# Designing a minibinder against an MPN domain-containing protein

A helical tyrosine, flanked by another tyrosine and a phenylalanine, marks this site on an MPN domain-containing protein from Alphaproteobacteria. The binder is a 66-residue minibinder with three helices. All structures and binding outcomes here come from computer prediction, not measurement.

Target sequence: MILVNEKVINGIKYNANLTFPNECCGFLSGKRRKQLLNIDKYHPCENISNLPKQEFKINPVCHIKLQKKLRSLDREVIGVYHSHPNGALELSKKDIYYFGDNNLLWFIIALLDANKSNVIAYMKKNDIKEKFMTCEYNIKYE

Starting binder: MFDDDDEDVRPARELLERAREELRRRGLEVSDEEAADAMSAWLGGRYDDVEAFADHIEEFLRRHGR

Here is the predicted structure of the unmutated complex.
Amino acid sequence: MILVNEKVINGIKYNANLTFPNECCGFLSGKRRKQLLNIDKYHPCENISNLPKQEFKINPVCHIKLQKKLRSLDREVIGVYHSHPNGALELSKKDIYYFGDNNLLWFIIALLDANKSNVIAYMKKNDIKEKFMTCEYNIKYE
Amino acid sequence: MFDDDDEDVRPARELLERAREELRRRGLEVSDEEAADAMSAWLGGRYDDVEAFADHIEEFLRRHGR
């Protein structure tokens, strides 16, 4: 089961709107317990792509700094997120090929219009290399 | 590429340097720019696993034109 705090969903939507028309990106963190992924924080990272309206590249300093911080807190990176300012809902084959195989959940924020966005999650399909499929998540309201 | 005086940058710079040393032992010379690009794409790795990062750099370069 994937559980995502409401503040995380609202935060990544805010991040996507703030950087429009550029893609935003970052990481999601939380705790893993047996069959429960509990995502309760998001961590924006700089998009260092030369073509930020249509692609993203995560500043590696942001990623490594986050890993170092989480190491002491018994927490882990569970997912990655990025936005599609053009409204596309799909995790692109181009991004999958560029980033290669990984076990992170992928969250896409599709900007549908000025006040509306959809957040879709992807997960690795049955340990098949570089194959991802949509997955459901539940929002935790606090 | 990475500012030596920035405490936040030091772990990334150290990982890059160690991975380049490992690749050099494997007979592969990699530029700072190539290694940094590969690091940006390395979503599933841990910052302290130098051999895994070196493996990732080789695969990344193979896929992207080297």
């Amino acid at each position: 089961m994937i559980l995502v705090n409401e503040k995380v969903i609202n935060g990544i939507k805010y991040n996507a709107n703030l950087t429009f028309p550029n893609e935003c990106c970052g990481f999601l963190s939380g705790k893993r317990r047996k069959q429960l992924l509990n995502i309760d924080k998001y961590h924006p990272c700089e998009n260092i792509s030369n073509l930020p309206k249509q692609e993203f590249k995560i500043n590696p300093v942001c990623h490594i700094k986050l890993q170092k911080k989480l190491r002491s807190l018994d927490r882990e990176v569970i997912g990655v997120y990025h936005s599609h300012p053009n409204g596309a809902l799909e995790l692109s084959k181009k991004d999958i090929y560029y980033f290669g195989d990984n076990n992170l959940l992928w969250f896409i924020i599709a900007l549908l219009d000025a006040n509306k966005s959809n957040v879709i999650a992807y997960m690795k399909k049955n340990d098949i290399k570089e194959k991802f499929m949509t997955c459901e998540y539940n929002i935790k309201y606090e | 590429m990475f500012d030596d005086d920035d405490e936040d940058v030091r772990p990334a710079r150290e990982l890059l340097e160690r991975a380049r040393e490992e690749l050099r032992r494997r007979g592969l010379e990699v530029s700072d720019e190539e290694a940094a690009d590969a690091m940006s794409a390395w979503l599933g790795g841990r910052y302290d696993d130098v051999e895994a990062f070196a493996d990732h750099i080789e695969e990344f370069l193979r896929r992207h034109g080297r």

Each variant carries substitutions in the binder and is compared with the reference, the best design so far.

## S40V/H64Q

What happens with valine in helix 2 and glutamine in helix 3?

Prediction: Predicted affinity increases. Binder S40 gives up a hydrogen bond to the backbone of target I58, and V40 instead rests against target K57 and P60, whose carbon atoms plausibly suit a nonpolar neighbor. Binder Q64 only grazes target Y97 and Y98, where histidine packed, while binder R63 gains a hydrogen bond to the backbone of target Y98. Both substitutions enter the reference, their separate effects unknown.

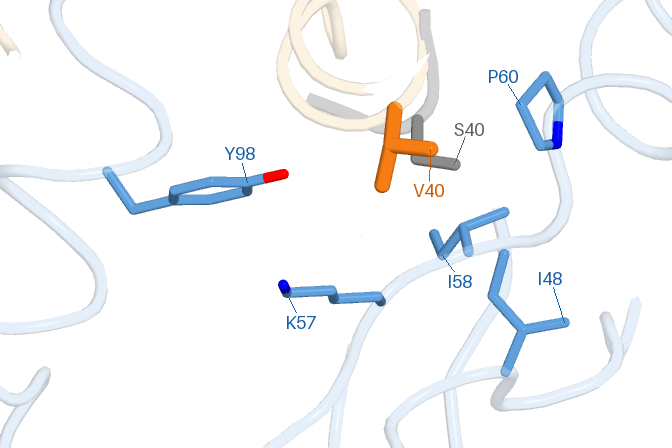
S40V near target K57, I58 and P60, with the old side chain gray, the new one orange and target residues blue. Each close-up shows one of several predicted models, with close polar atoms joined by dashes; the text follows the consensus of the predictions, so the two can differ.

## D37M/Q64W

How do larger, greasier residues fare in helices 2 and 3?

Prediction: The variant is predicted to bind far more weakly. Binder W64 lies against target Y97 and Y98, but M37 lacks the backbone hydrogen bond that D37 made to target Y98. Binder R63 also loses part of its hydrogen bonding to those tyrosines. Added packing apparently cannot replace these polar links.

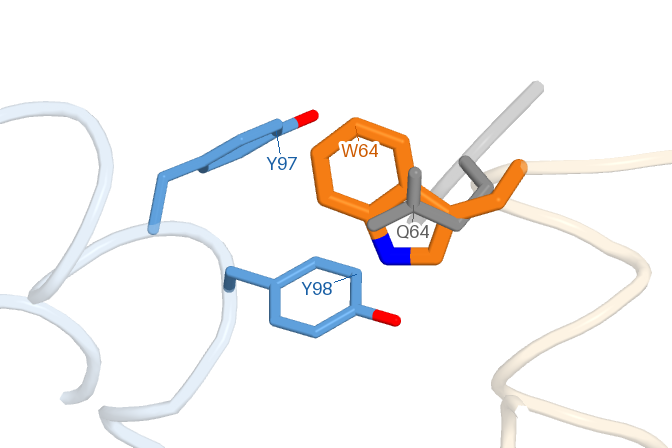
Q64W beside target Y97 and Y98.

## W42H/F60E

What follows from replacing two aromatic residues with more polar ones?

Prediction: Predicted affinity decreases sharply, and no reliable binding arrangement emerges. In the reference, binder W42 only brushes target H63, while binder F60 sits against target Y98. Glutamate probably suits that aromatic surface poorly, though losing the tryptophan could also disturb the binder's fold.

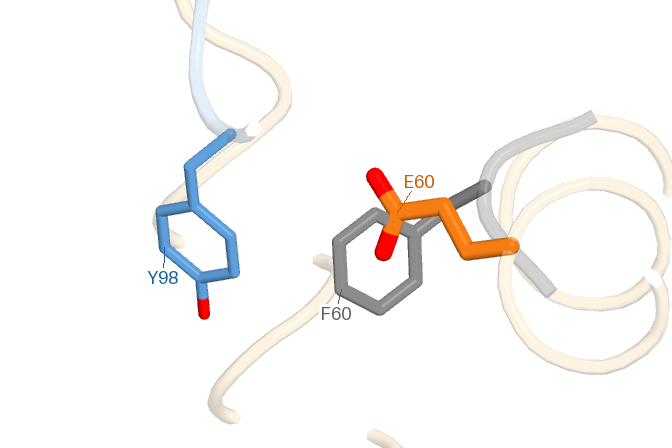
F60E beside target Y98.

## A41Q/D48Q/R63F

What do two glutamines and a phenylalanine do?

Prediction: They are predicted to be very harmful, leaving the binder's placement uncertain. In the reference, binder A41 nestles against target Y98 and F99, binder D48 forms a salt bridge with target R71, and binder R63 hydrogen-bonds to the backbone of target Y97 and Y98. Crowding or the loss of either charged group could be responsible.

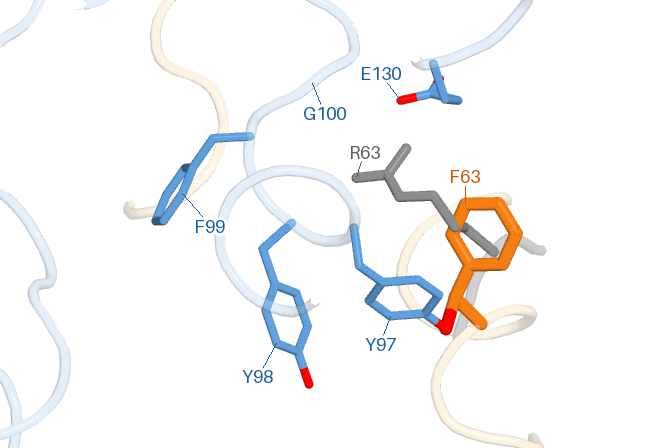
R63F near target Y97, Y98 and E130.

## A12Y/A41L

What happens when alanines in helices 1 and 2 grow larger?

Prediction: The variant underperforms in silico. Binder Y12 reaches target P60, V61 and I64, well beyond alanine's faint contact, and binder L41 still meets target Y98 and F99. However, binder D37 loses its backbone bond to target Y98, and binder L43 leaves target F27. The added bulk may shift the binder.

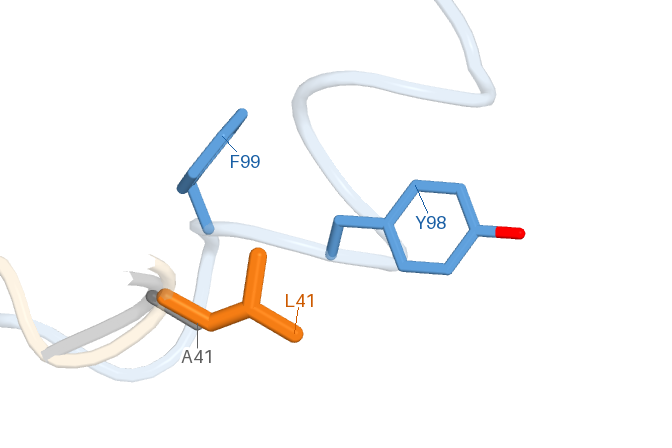
A41L beside target Y98 and F99.

## A12V/A36Y/E58R

How does one substitution in each helix affect binding?

Prediction: This combination is predicted to improve binding. Binder V12 meets target P60, V61 and I64, while binder Y36 reaches target I48 and P60 from a position previously out of contact. Binder position 58 stays clear of the target as either residue. Fuller nonpolar cover around target P60 is a likely explanation, although no substitution is isolated. All three join the reference.

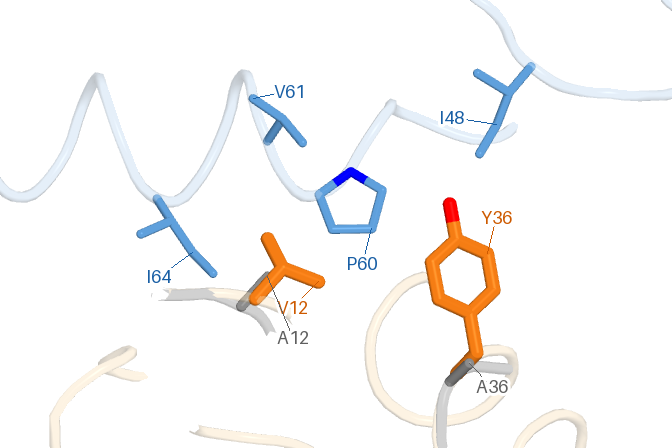
A12V and A36Y around target I48, P60, V61 and I64.

## L43F/R62L

What comes of phenylalanine in the loop after helix 2 and leucine in helix 3?

Prediction: The pair is predicted to impair binding. Binder F43 keeps leucine's contacts with target F27, V80 and F99 and adds target F56, I58 and N102. Binder position 62 has no lasting contact before or after. The contacts do not explain the decline, but they show that touching more of the target need not help.

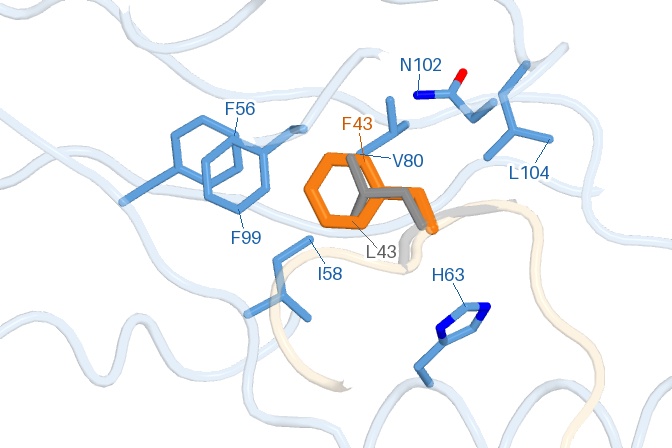
L43F among target F56, I58, V80 and F99.

## G44L/F60L

How does leucine fare at a loop position and in helix 3?

Prediction: Predicted affinity decreases steeply, with no dependable model of the complex. In the reference, binder G44 skims target N102 and L104, where a side chain may not fit. Binder L60 also lacks the ring that met target Y98. Both variants that replace binder F60 fare badly, but each carries another substitution.

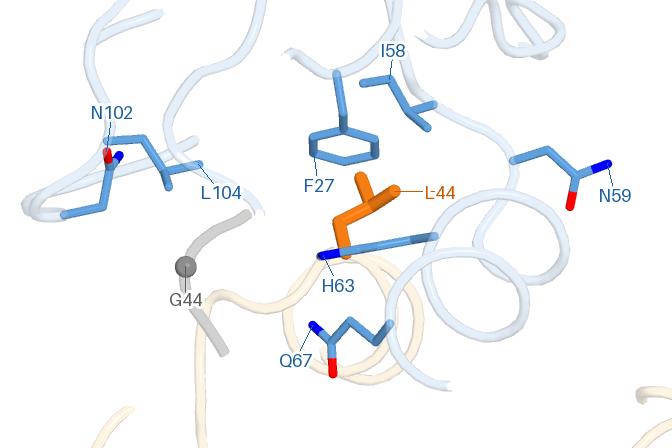
G44L laid onto the reference pose, near target H63, N102 and L104.

## L15F/H56F

What do new phenylalanines in helices 1 and 3 do?

Prediction: The variant is predicted to bind more tightly. Binder position 15 stays away from the target, and binder F56 makes only a faint new contact with target F99. The interface offers little explanation, though better packing within the binder is possible. Both substitutions are carried forward.

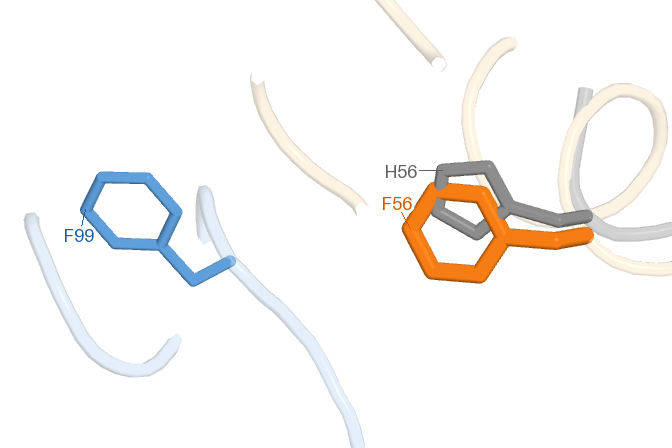
H56F beside target F99.

## L43F/Y47M

What happens when the loop takes both phenylalanine and methionine?

Prediction: Predicted affinity is essentially unchanged, so the reference stands. Binder F43 again reaches more of the hydrophobic pocket. Binder M47 preserves tyrosine's packing against target H63, I64 and Q67 but loses its hydrogen bond to target H63. Binder A41 and F60 also slip away from target Y98, so gains and losses may cancel.

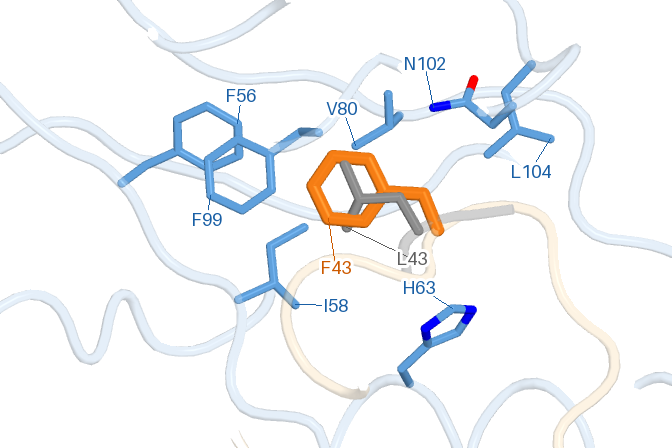
L43F among target F56, I58, V80 and F99.

## D8E/E59D

Does exchanging aspartate and glutamate at two positions matter?

Prediction: The exchange is predicted to be harmless but brings no gain, and is not kept. Binder E8 retains the salt bridge and packing with target K65, while binder D59 drops a marginal contact with target K129. Side-chain length seems unimportant at these positions.

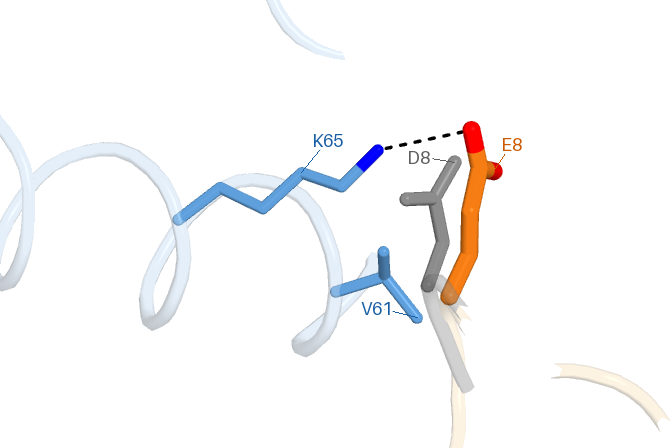
D8E near target V61 and K65.

## L43P/Y47M

What if proline accompanies the loop methionine?

Prediction: The variant underperforms severely in silico and has no trustworthy pose. Since Y47M is tolerated alongside L43F, proline is the likely cause. It restricts the backbone and probably cannot reach into the pocket of target F27, V80 and F99 as leucine does.

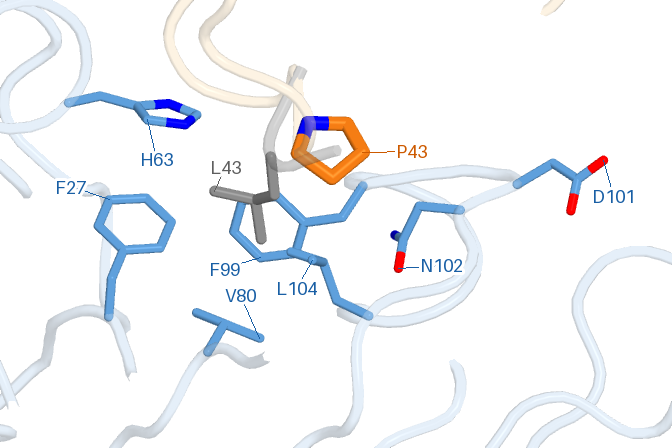
L43P laid onto the reference pose, near target F27, V80 and F99.

## D8Y/G45N/R46N

How do a tyrosine before helix 1 and two loop asparagines fare?

Prediction: They are predicted to impair binding greatly. Binder Y8 touches target K65 without a salt bridge. Binder N45 keeps the backbone bond to target Q67, and binder N46 removes a positive charge near target R71. That should ease repulsion, yet binder L43 loses touch with target V80 and binder V12 with target P60. Replacing the glycine may distort the loop.

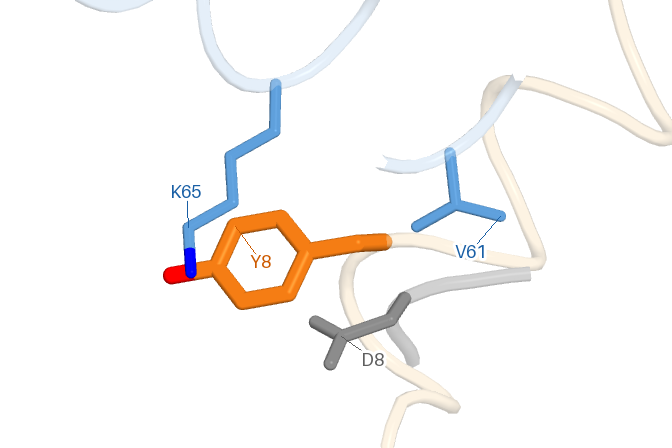
D8Y near target V61 and K65.

## L43Y/D48W

What do two large aromatic residues do in the loop?

Prediction: The variant is predicted to bind more weakly. Binder Y43 keeps target F99 but trades target F27 and V80 for F56, I58 and W106. Binder W48 leans on target R71 in place of the salt bridge. A hydroxyl in a greasy pocket and the lost charge pairing are both plausible costs.

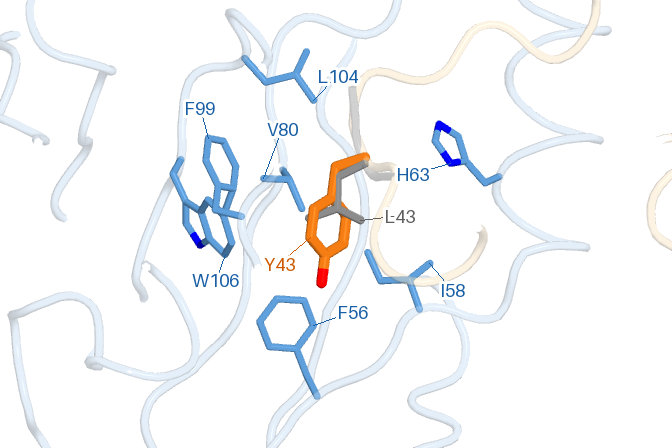
L43Y among target F56, I58, F99 and W106.

## G45P/D48Y

What follows from proline and tyrosine in the same loop?

Prediction: Predicted affinity decreases greatly. Binder P45 keeps the backbone bond to target Q67, while binder Y48 exchanges the salt bridge with target R71 for packing. That lost bridge may contribute, and proline may strain a turn that glycine adopts easily.

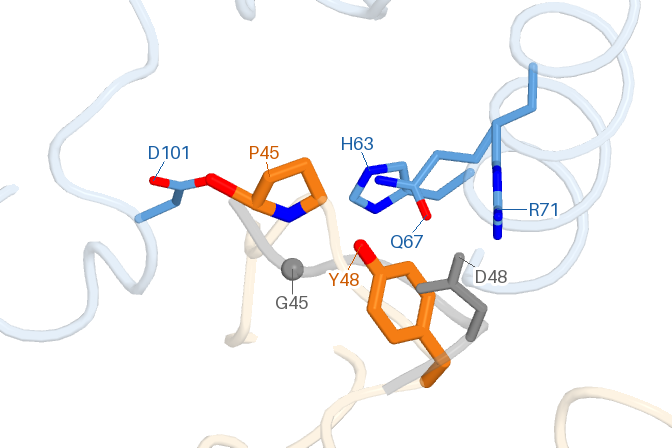
G45P and D48Y near target Q67 and R71.

## D8S/E59R

What happens when two acidic residues become serine and arginine?

Prediction: The variant performs about like the reference in silico and is not adopted. Binder S8 gives up target K65 and only grazes target V61. Binder R59 swaps a faint contact with target K129 for a salt bridge with target D101. Either the bridge to target K65 matters little, or the new one compensates.

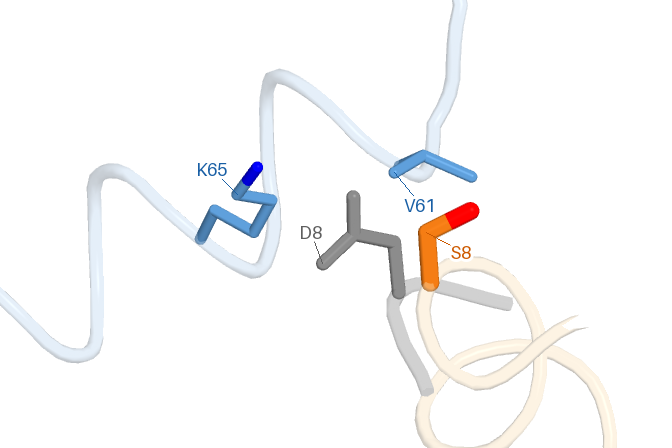
D8S near target V61 and K65.

## G45S/R63W

How do serine in the loop and tryptophan in helix 3 affect binding?

Prediction: The pair is predicted to be very harmful. Binder S45 retains its backbone bond to target Q67. Binder W63 still contacts target Y97 and bonds to it through its own backbone, but loses arginine's hydrogen bonds to the backbone of target Y97 and Y98. Those bonds may matter, though every variant replacing binder G45 also fares badly.

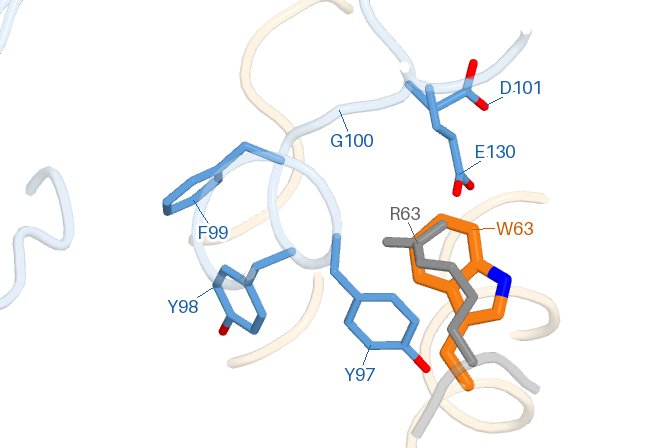
R63W near target Y97, Y98 and E130.

## F56L/R63I

What do two aliphatic residues do in helix 3?

Prediction: The variant is predicted to bind much more weakly. Binder L56 loses the light touch on target F99. Binder I63 rests against target Y97 with none of arginine's hydrogen bonds. With binder G45 intact this time, the case for arginine grows, although F56L may share the blame.

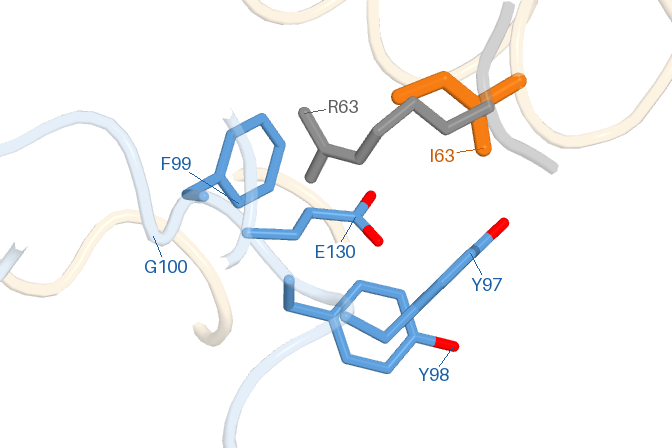
R63I near target Y97, Y98 and E130.

## The resulting design

The best design is A12V/L15F/A36Y/S40V/H56F/E58R/H64Q. It is predicted to bind far more tightly than the start, with a confidently modelled interface.

Final binder: MFDDDDEDVRPVREFLERAREELRRRGLEVSDEEAYDAMVAWLGGRYDDVEAFADFIREFLRRQGR

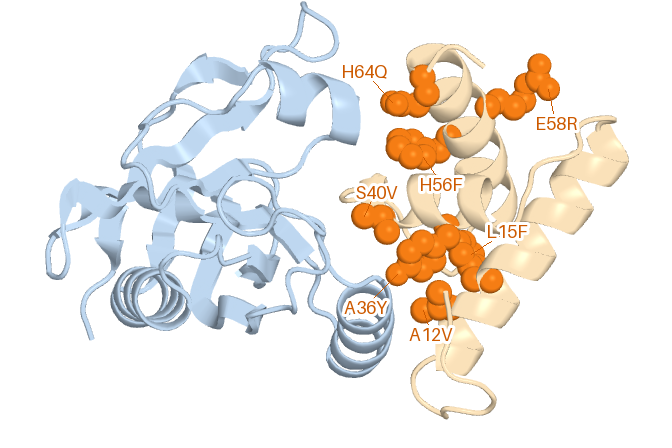
The whole final complex, with the target pale blue, the binder pale orange and side chains that differ from the start as orange spheres.

## What this target wants

Because substitutions come in groups, these preferences are inferences. Around target P60, the predictions favor nonpolar cover from binder V12, Y36 and V40. For the pocket of target F27, V80 and F99, they favor leucine at binder position 43. Variants with phenylalanine there are neutral at best, and those with tyrosine or proline are worse.

At target Y97 and Y98, the predictions favor a small residue at binder 41, an aromatic ring at binder 60, and arginine at binder 63 to hydrogen-bond with the target backbone. In the binder's loop, they favor glycines at 44 and 45, tyrosine or possibly methionine at 47 against target H63, I64 and Q67, and aspartate at 48 opposite target R71. Binder positions 8 and 59 appear more forgiving.

The predictions argue against replacing those glycines, putting proline in the loop, or trading the polar bonds of binder D48 and R63 for hydrophobic bulk.